Nanobody mutations against a DUF2442 domain-containing protein from Eubacteriales

Target sequence: MYIIDDVAYAEDSRPALRVCGVRPLPNHRLWVRFNDGNAKEVDFTPILNDPAFIPLQDEKVFSRAYLDFNTVVWDDGKIDISPDWLYKNGVTVDSVMPA

Starting nanobody, numbered sequentially along the chain: QVQLVESGGSLVQPGGSLRLSCAASGRTDSIYAMGWFRQAPGKEREFVAAIRRNRVRPNYADSAKGRFTLSRDNTKNTVYLQMNSLKPDDTAVYYCAASVLGGIITDPGSYSYWGQGTQVTVSS

Predicted complex (target, then binder):
């Protein structure tokens, strides 16, 4: 059994993705660890011009990423991003958090 | 691809109630947030209420707090907007919206999919 969107599913589904680690990196990238043990580096450049993410163009805003409700957030929780998007668009990396 | 279908819009008297429904179909597993916006004639589309996948508590616009309640039935991929104590200023087309990426939950730019809208008219 697994849960997506707080709904239990019996088959052909995976557990809801939760972010359990985040570290901002230079050049609008994040290192992210998920509840399945995988870590990804995610490049935000492709979405920085989307209206919802324009504030993240400022590196000072971007670098203050943190976790709230197992989700990456910025700007006092006003901006967030889907864990599924991070997972699908990230490149798998070593699961040890960068220095 | 996600399709959103609203229903429940109607003409009601001031002080009345309505319940709007929005059913999602297609790639519903990709939906991160669902909610409602409204647009009155001559005004910009404005946020009403939305809920994120990983959250229990919805976000509400100030104009909706205390009068409107957003709920979700994940077994049906449906969100509901219960609107009580309706006022003439609530007259608008109400749009269901779904976000895949996230972003700013109150910003229409954060939503990738939109319904056709359902008319709510509050008039004596």
């Amino acid at each position: 059994m697994y849960i997506i969107d707080d709904v239990a599913y019996a088959e052909d589904s995976r557990p809801a993705l939760r972010v359990c680690g985040v570290r901002p990196l230079p050049n609008h990238r994040l290192w992210v660890r998920f509840n399945d043990g995988n870590a990804k580096e995610v490049d935000f450049t492709p979405i920085l011009n989307d209206p919802a993410f324009i504030p993240l163009q400022d590196e000072k805003v971007f670098s203050r990423a943190y976790l709230d409700f197992n989700t990456v957030v910025w700007d006092d929780g006003k901006i967030d991003i889907s864990p599924d998007w991070l997972y699908k668009n990230g490149v798998t990396v070593d699961s040890v958090m960068p220095a | 691809q996600v399709q959103l279908v609203e229903s429940g819009g109607s003409l009601v008297q001031p002080g009345g109630s309505l319940r709007l429904s929005c059913a999602a179909s297609g790639r519903t597993d990709s939906i991160y947030a669902m909610g409602w916006f409204r647009q009155a004639p001559g005004k910009e589309r404005e946020f009403v209420a939305a809920i994120r996948r990983n959250r229990v508590r919805p976000n509400y616009a100030d104009s909706a707090k205390g009068r409107f309640t957003l709920s979700r039935d994940n077994t049906k991929n449906t969100v509901y907007l219960q609107m009580n104590s309706l006022k003439p200023d609530d007259t608008a087309v109400y749009y269901c919206a779904a976000s895949v990426l996230g972003g700013i939950i109150t910003d229409p730019g954060s939503y990738s999919y939109w319904g056709q809208g359902t008319q709510v008219t509050v008039s004596s």

All structures and outcomes here come from computer prediction, not measurement, and real binding may differ.

Trial 1. The nanobody receives Tyr32→Lys in CDR1 and Arg53→Tyr in CDR2. Tyr32 hydrogen-bonds to target Asp80 and lies along the stretch from there to Pro83, while Arg53 forms a salt bridge with target Asp84. The pair is computed to be strongly unfavorable. No reliable binding arrangement emerges, so there are no new contacts to read, but losing a ring and a charge pair together may cost too much.

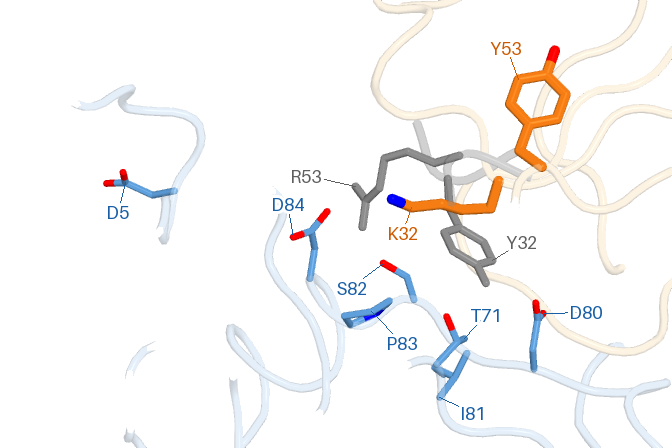
Tyr32→Lys and Arg53→Tyr near target Asp80 to Asp84, with old side chains gray, new ones orange and target residues blue. Here and below, any dashes link polar atoms that lie close in one sampled model; the description keeps to bonds found in a majority of the models.

Trial 2. The same positions, facing target Asp80 to Asp84, get Tyr32→His and Arg53→Lys. This variant is superior by the score and becomes the parent, the design that further mutations build on. His32 keeps the hydrogen bond to target Asp80 and still touches Ser82, and Lys53 keeps the salt bridge. Binder Arg52 also reaches the backbone of target Gly77 and Lys78, and binder Arg55 pairs with target Asp68, though binder Gly103 loses a hydrogen bond. Preserving a polar ring and a positive charge probably lets CDR2 settle without sacrificing its anchors.

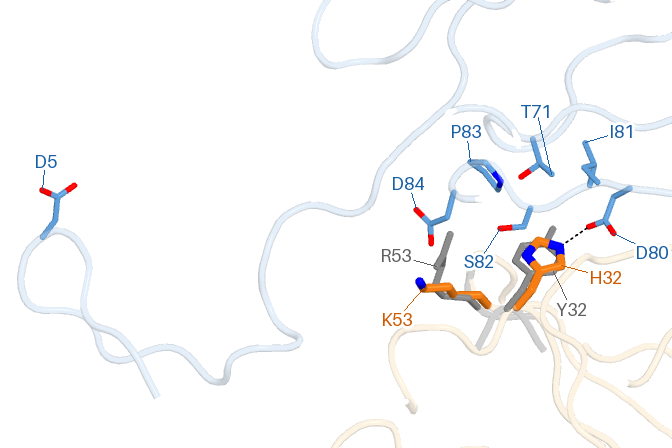
Tyr32→His and Arg53→Lys beside target Asp80, Ser82 and Asp84.

Trial 3. Asn54→Asp in CDR2 comes with Ile104→Pro in CDR3. Asn54 grazes target Phe69 and Thr71, and Ile104 rests against target Pro55 and Ile79. The change is expected to reduce affinity greatly. Asp54 finds no stable partner, and Pro104 trades target Pro55 for Ala52. An acid may be unwelcome near this acidic surface, and proline constrains the loop, so either could be responsible.

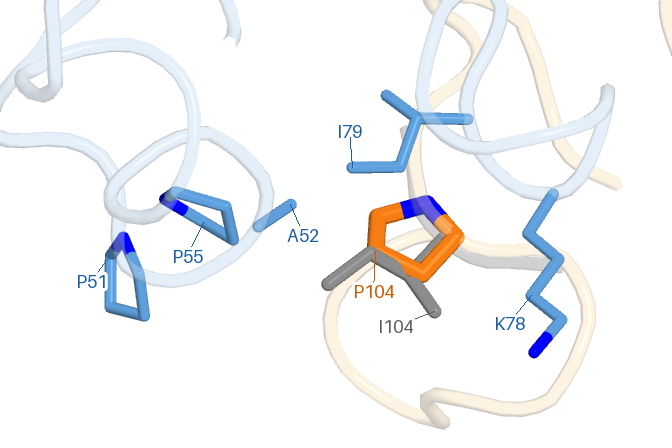
Ile104→Pro among target Ala52, Pro55 and Ile79.

Trial 4. The mutations are Arg55→Ser in CDR2 and Ile105→His in CDR3. Arg55 pairs with target Asp68 and leans on Phe69, while Ile105 only brushes target Lys78. The result is computed to be favorable, and both mutations enter the parent. Ser55 still touches target Phe69, and His105 packs against target Lys78 and hydrogen-bonds to its backbone. Binder Arg52 leaves the target's Gly77 and Lys78 to engage Asp68 and Thr71. A smaller residue 55 may free Asp68 for that arginine.

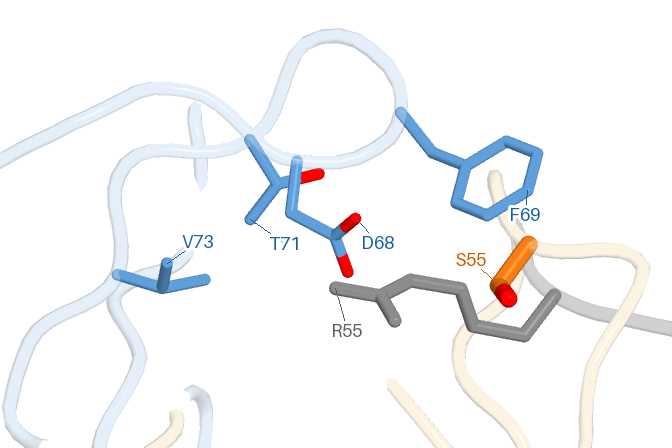
Arg55→Ser near target Asp68, Phe69 and Thr71.

Trial 5. Asn54→Tyr and Ser55→Leu enlarge adjacent CDR2 residues. Asn54 lightly contacts target Leu17, Phe69 to Thr71 and Pro83, and Ser55 sits against target Phe69. By the score, the variant is far inferior. Tyr54 reaches target Ala16, Leu55 has no lasting contact, and binder Arg52 loses its hydrogen bond to the target's Asp68 backbone and its packing on Asp80. The added bulk probably displaces the turn.

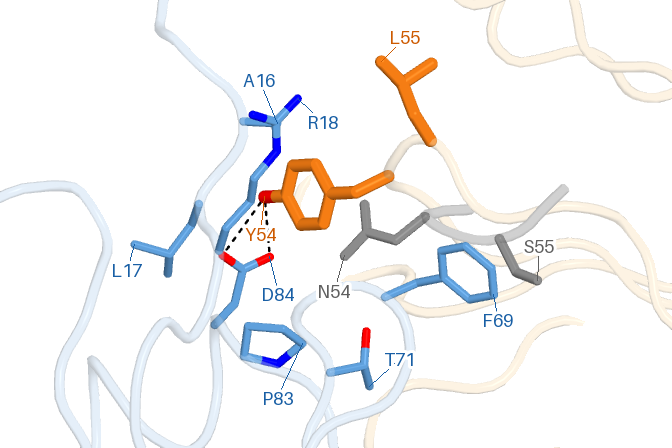
Asn54→Tyr and Ser55→Leu with target Ala16, Leu17, Phe69 and Thr71.

Trial 6. In CDR3, Gly103→Ala is combined with Ile104→Phe. Gly103 hydrogen-bonds through its backbone to target Asp80. Ile104 has a backbone bond to target Ala52 and nestles among Ala52, Pro55 and Ile79. A large reduction in affinity is expected. The nanobody cannot be placed with confidence, perhaps because even a methyl group crowds position 103, although the phenylalanine could also contribute.

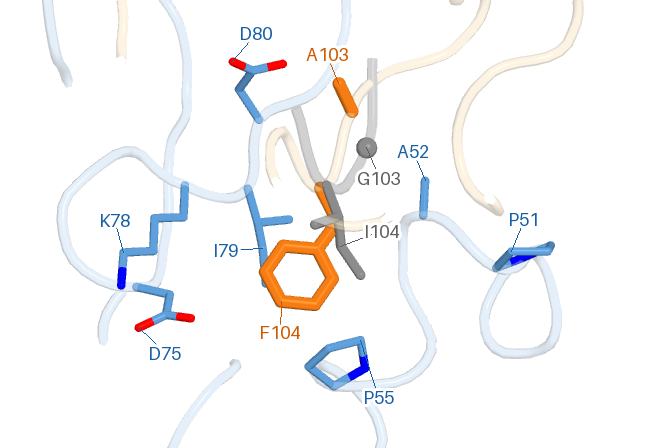
Gly103→Ala and Ile104→Phe near target Ala52, Pro55, Ile79 and Asp80.

Trial 7. His32→Tyr and Ser55→Arg restore two starting residues. His32 contacts target Asp80 and Ser82, and Ser55 contacts target Phe69. The reversion is computed to be unfavorable. Tyr32 regains the target's Ile81 and Pro83, and Arg55 pairs with target Asp68, but binder Arg52 loses both Asp68 and Thr71. This supports the idea that the arginines compete for one acid, though the tyrosine's share is unknown.

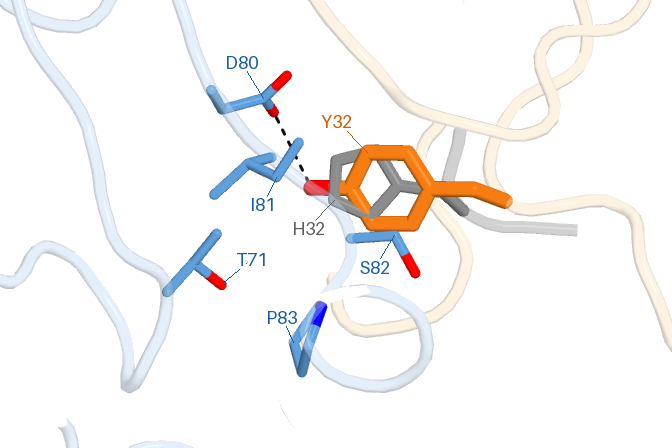
His32→Tyr alongside target Asp80 to Pro83.

Trial 8. CDR3 takes Leu101→Ile and His105→Ile. Leu101 lies against target Phe53 and Trp85 and has a backbone bond to Ser82, while His105 packs and hydrogen-bonds at target Lys78. The pair is expected to enhance affinity and is carried forward. Ile101 keeps the leucine's contacts. Ile105 retains the backbone pairing with target Lys78 and also touches Asp80, so histidine is not needed for that pairing. Beta-branched side chains favor extended backbones, which may suit a loop running beside a target strand.

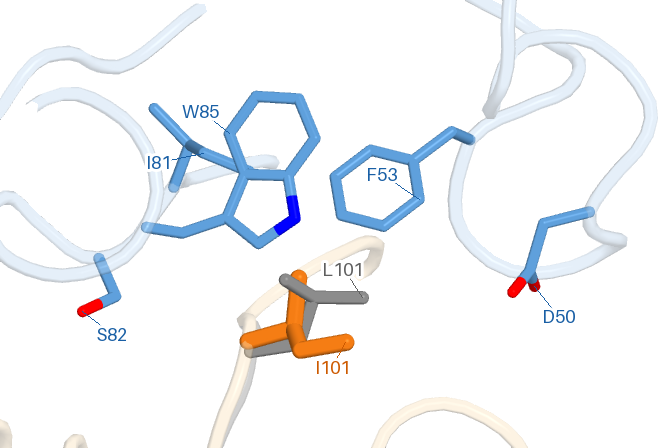
Leu101→Ile against target Phe53 and Trp85.

Trial 9. Gly102→Phe accompanies Ile104→Leu in CDR3. Gly102 skims target Ala52, Phe53 and Asp80, and Ile104 occupies the patch formed by target Ala52, Pro55 and Ile79. The outcome is computed to be highly unfavorable. The nanobody shifts, with Phe102 covering target Asp80 to Pro83 and binder His32 losing its packing there. Leu104 gives up target Pro55 and the backbone bond to Ala52. The new ring seems to take space that CDR1 was using.

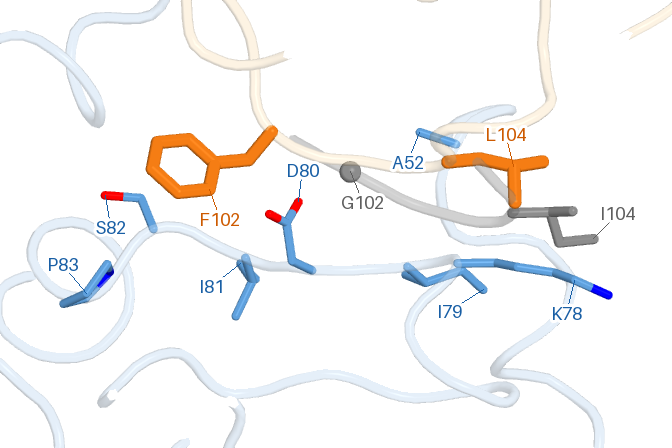
Gly102→Phe and Ile104→Leu with target Ala52 and Lys78 to Pro83.

Trial 10. Gly102→Tyr and Ile104→Trp replace the same glycine, near target Asp80, and the same isoleucine, on target Ala52, Pro55 and Ile79. The variant proves much inferior by the score. Trp104 preserves the isoleucine's contacts, but Tyr102 lands on target Asp80 to Ser82 and the nanobody moves. Binder His32 loses target Ser82 and binder Arg52 loses target Thr71, and new bonds to target Asp76 do not compensate. A ring at 102 is the likeliest common cause of this shift and the previous one.

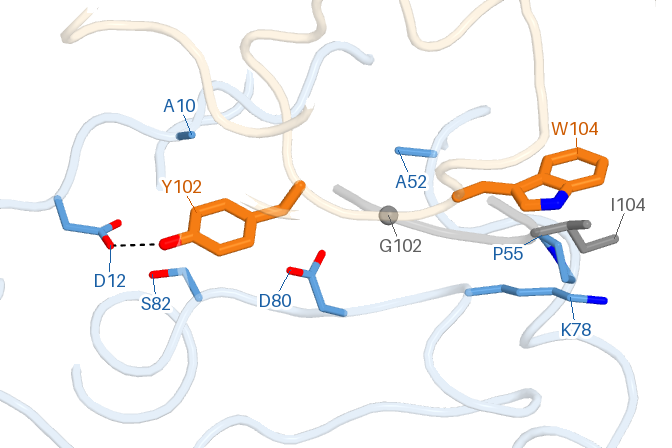
Gly102→Tyr and Ile104→Trp near target Ala52, Pro55, Asp80 and Ser82.

Trial 11. CDR2 gets Arg52→Lys and Ser55→Thr. Arg52 bridges target Asp68 and Asp80 and rests on Thr71, while Ser55 meets target Phe69. These mutations are expected to reduce affinity sharply. Lys52 holds only target Asp80, and binder Thr55 and Val56 both lose target Phe69. Binder Ile104 also slips from target Pro55. Lysine keeps the charge but probably cannot span both acids as arginine's broad guanidinium group does.

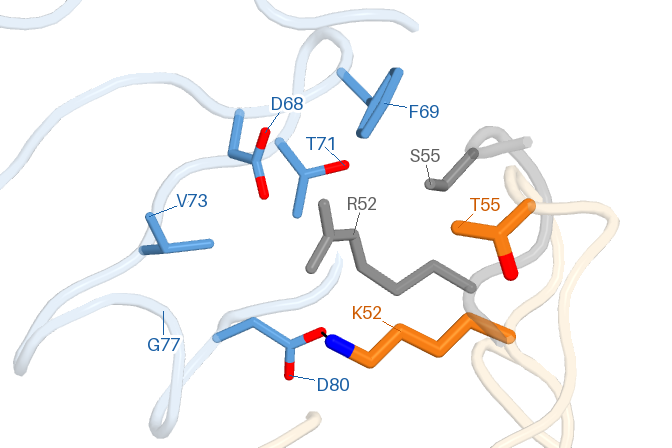
Arg52→Lys and Ser55→Thr with target Asp68, Phe69, Thr71 and Asp80.

Trial 12. Asp107→Leu changes a CDR3 residue that has only marginal contact with target Pro51 and Ala52. It is computed to be favorable and joins the parent. Leu107 packs against both residues. As the only mutation it gets the credit, most likely because a nonpolar side chain covers this nonpolar loop without the cost of stripping water from a carboxylate.

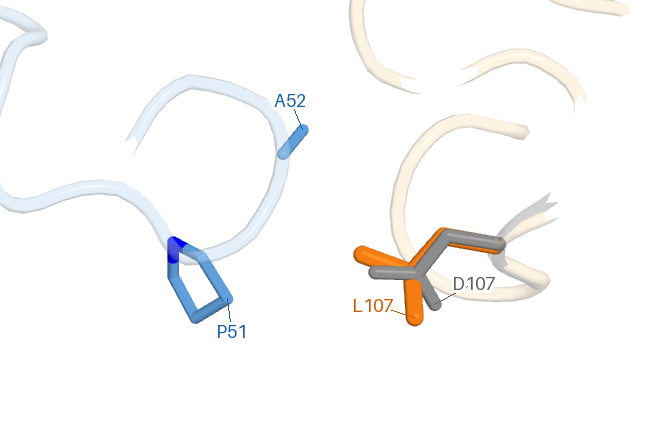
Asp107→Leu next to target Pro51 and Ala52.

Trial 13. Arg52→Tyr in CDR2 is paired with Ser110→Tyr in CDR3. Arg52 links target Asp68, Thr71 and Asp80, whereas Ser110 just reaches target Ala52. A steep reduction in affinity is expected. Both tyrosines contact target Asp80, and Tyr52 hydrogen-bonds to the backbone of target Gly77. The salt bridges at 52 vanish, however, and binder Asn54 to Val56 lose their hold on target Thr71 and Phe69. This again suggests that Arg52 positions the CDR2 turn.

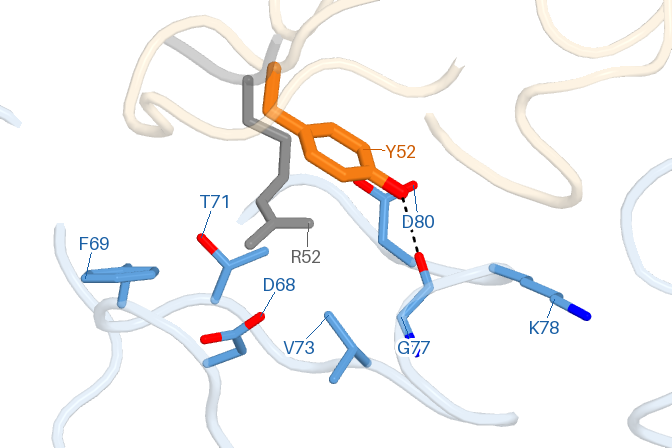
Arg52→Tyr amid target Asp68, Thr71, Gly77 and Asp80.

Trial 14. The mutations are Arg57→Tyr in CDR2 and Ser110→Pro in CDR3. Arg57 lies against target Phe69, and Ser110 is at the fringe of target Ala52. The combination is computed to be very unfavorable. Pro110 packs against target Ala52 and CDR3 gains some contact, but Tyr57 stays off the target. Binder Ser55 loses target Phe69, and binder Arg52 loses its salt bridge to target Asp68. The weakened CDR2 grip probably outweighs the gains, though either mutation could cause it.

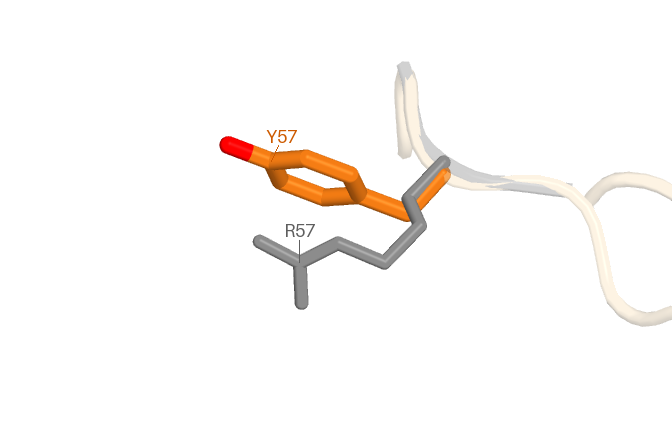
Arg57→Tyr, with the parent laid onto the new pose and no target residue near enough to draw.

Trial 15. Val100→Ile and Ile101→Thr alter neighbors in CDR3. Val100 is in faint contact with target Ser82, and Ile101 has a backbone bond to that serine and packs against target Phe53 and Trp85. The variant is about level by the score, so the parent stays. Ile100 adds a hydrogen bond from its backbone to target Ser82, and Thr101 keeps the isoleucine's contacts. Threonine's branched shape may suffice, or a small gain and loss may cancel.

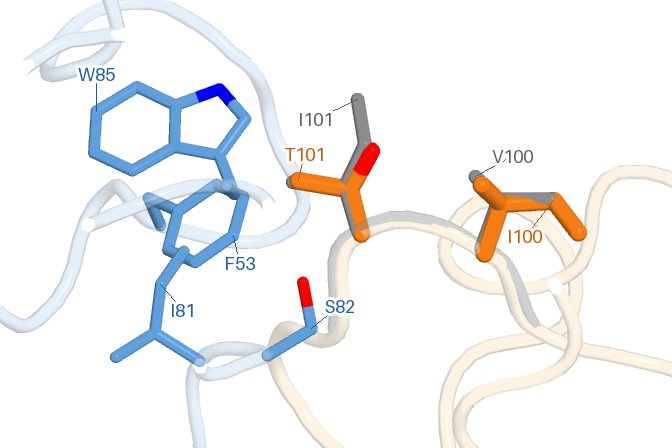
Val100→Ile and Ile101→Thr by target Phe53, Ser82 and Trp85.

Trial 16. Gly103→Tyr replaces the CDR3 glycine whose backbone bonds to target Asp80. The mutation is expected to reduce affinity severely. No dependable complex is predicted, as in the trial with alanine here, and this time there is no second mutation to blame. The backbone probably lies too close to the target to admit a side chain.

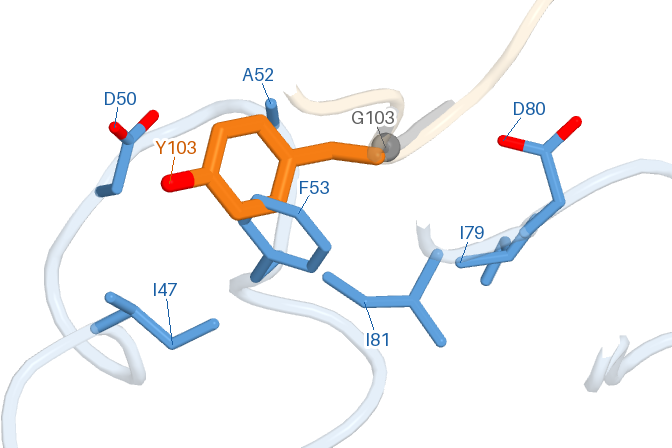
Gly103→Tyr laid onto the parent's pose, near target Phe53, Ile79 and Asp80.

The best design comes from trial 12 and carries Tyr32→His, Arg53→Lys, Arg55→Ser, Leu101→Ile and Asp107→Leu. It is far superior to the start by the score, and its interface is predicted with confidence.

Final nanobody: QVQLVESGGSLVQPGGSLRLSCAASGRTDSIHAMGWFRQAPGKEREFVAAIRKNSVRPNYADSAKGRFTLSRDNTKNTVYLQMNSLKPDDTAVYYCAASVIGGIITLPGSYSYWGQGTQVTVSS

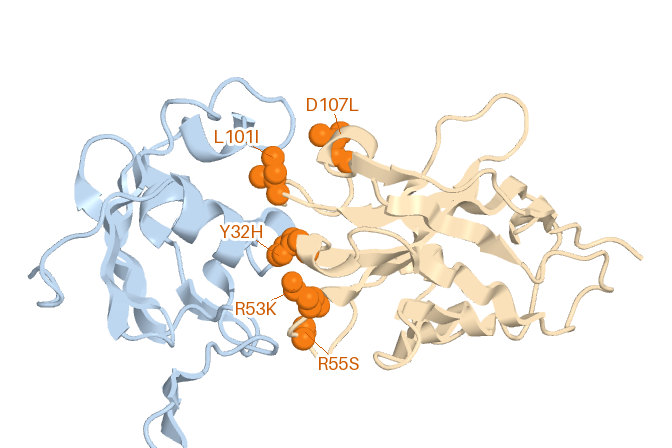
The final complex, with the target pale blue, the nanobody pale orange and the side chains that differ from the start as orange spheres.

The predictions favor a CDR3 whose backbone pairs with the target's Lys78, Asp80, Ser82 and Ala52, with glycine at binder positions 102 and 103. Around these they favor aliphatic side chains: Ile101 on target Phe53 and Trp85, Ile104 on target Pro55 and Ile79, Ile105 along target Lys78, and Leu107 on target Pro51 and Ala52.

On the acidic side, they favor binder Arg52 spanning target Asp68 and Asp80, a positive residue at 53 for target Asp84, and a hydrogen-bonding ring such as His32 at target Asp80. A compact Asn54 and Ser55, followed by Val56 and Arg57, suit the target's Phe69 and Thr71.

The clearest thing to avoid is a bulky side chain at binder position 103. Since the other evidence comes from paired mutations, the predictions argue less firmly against rings at 102, replacing Arg52, enlarging 54 and 55, or placing a second arginine where it competes for target Asp68.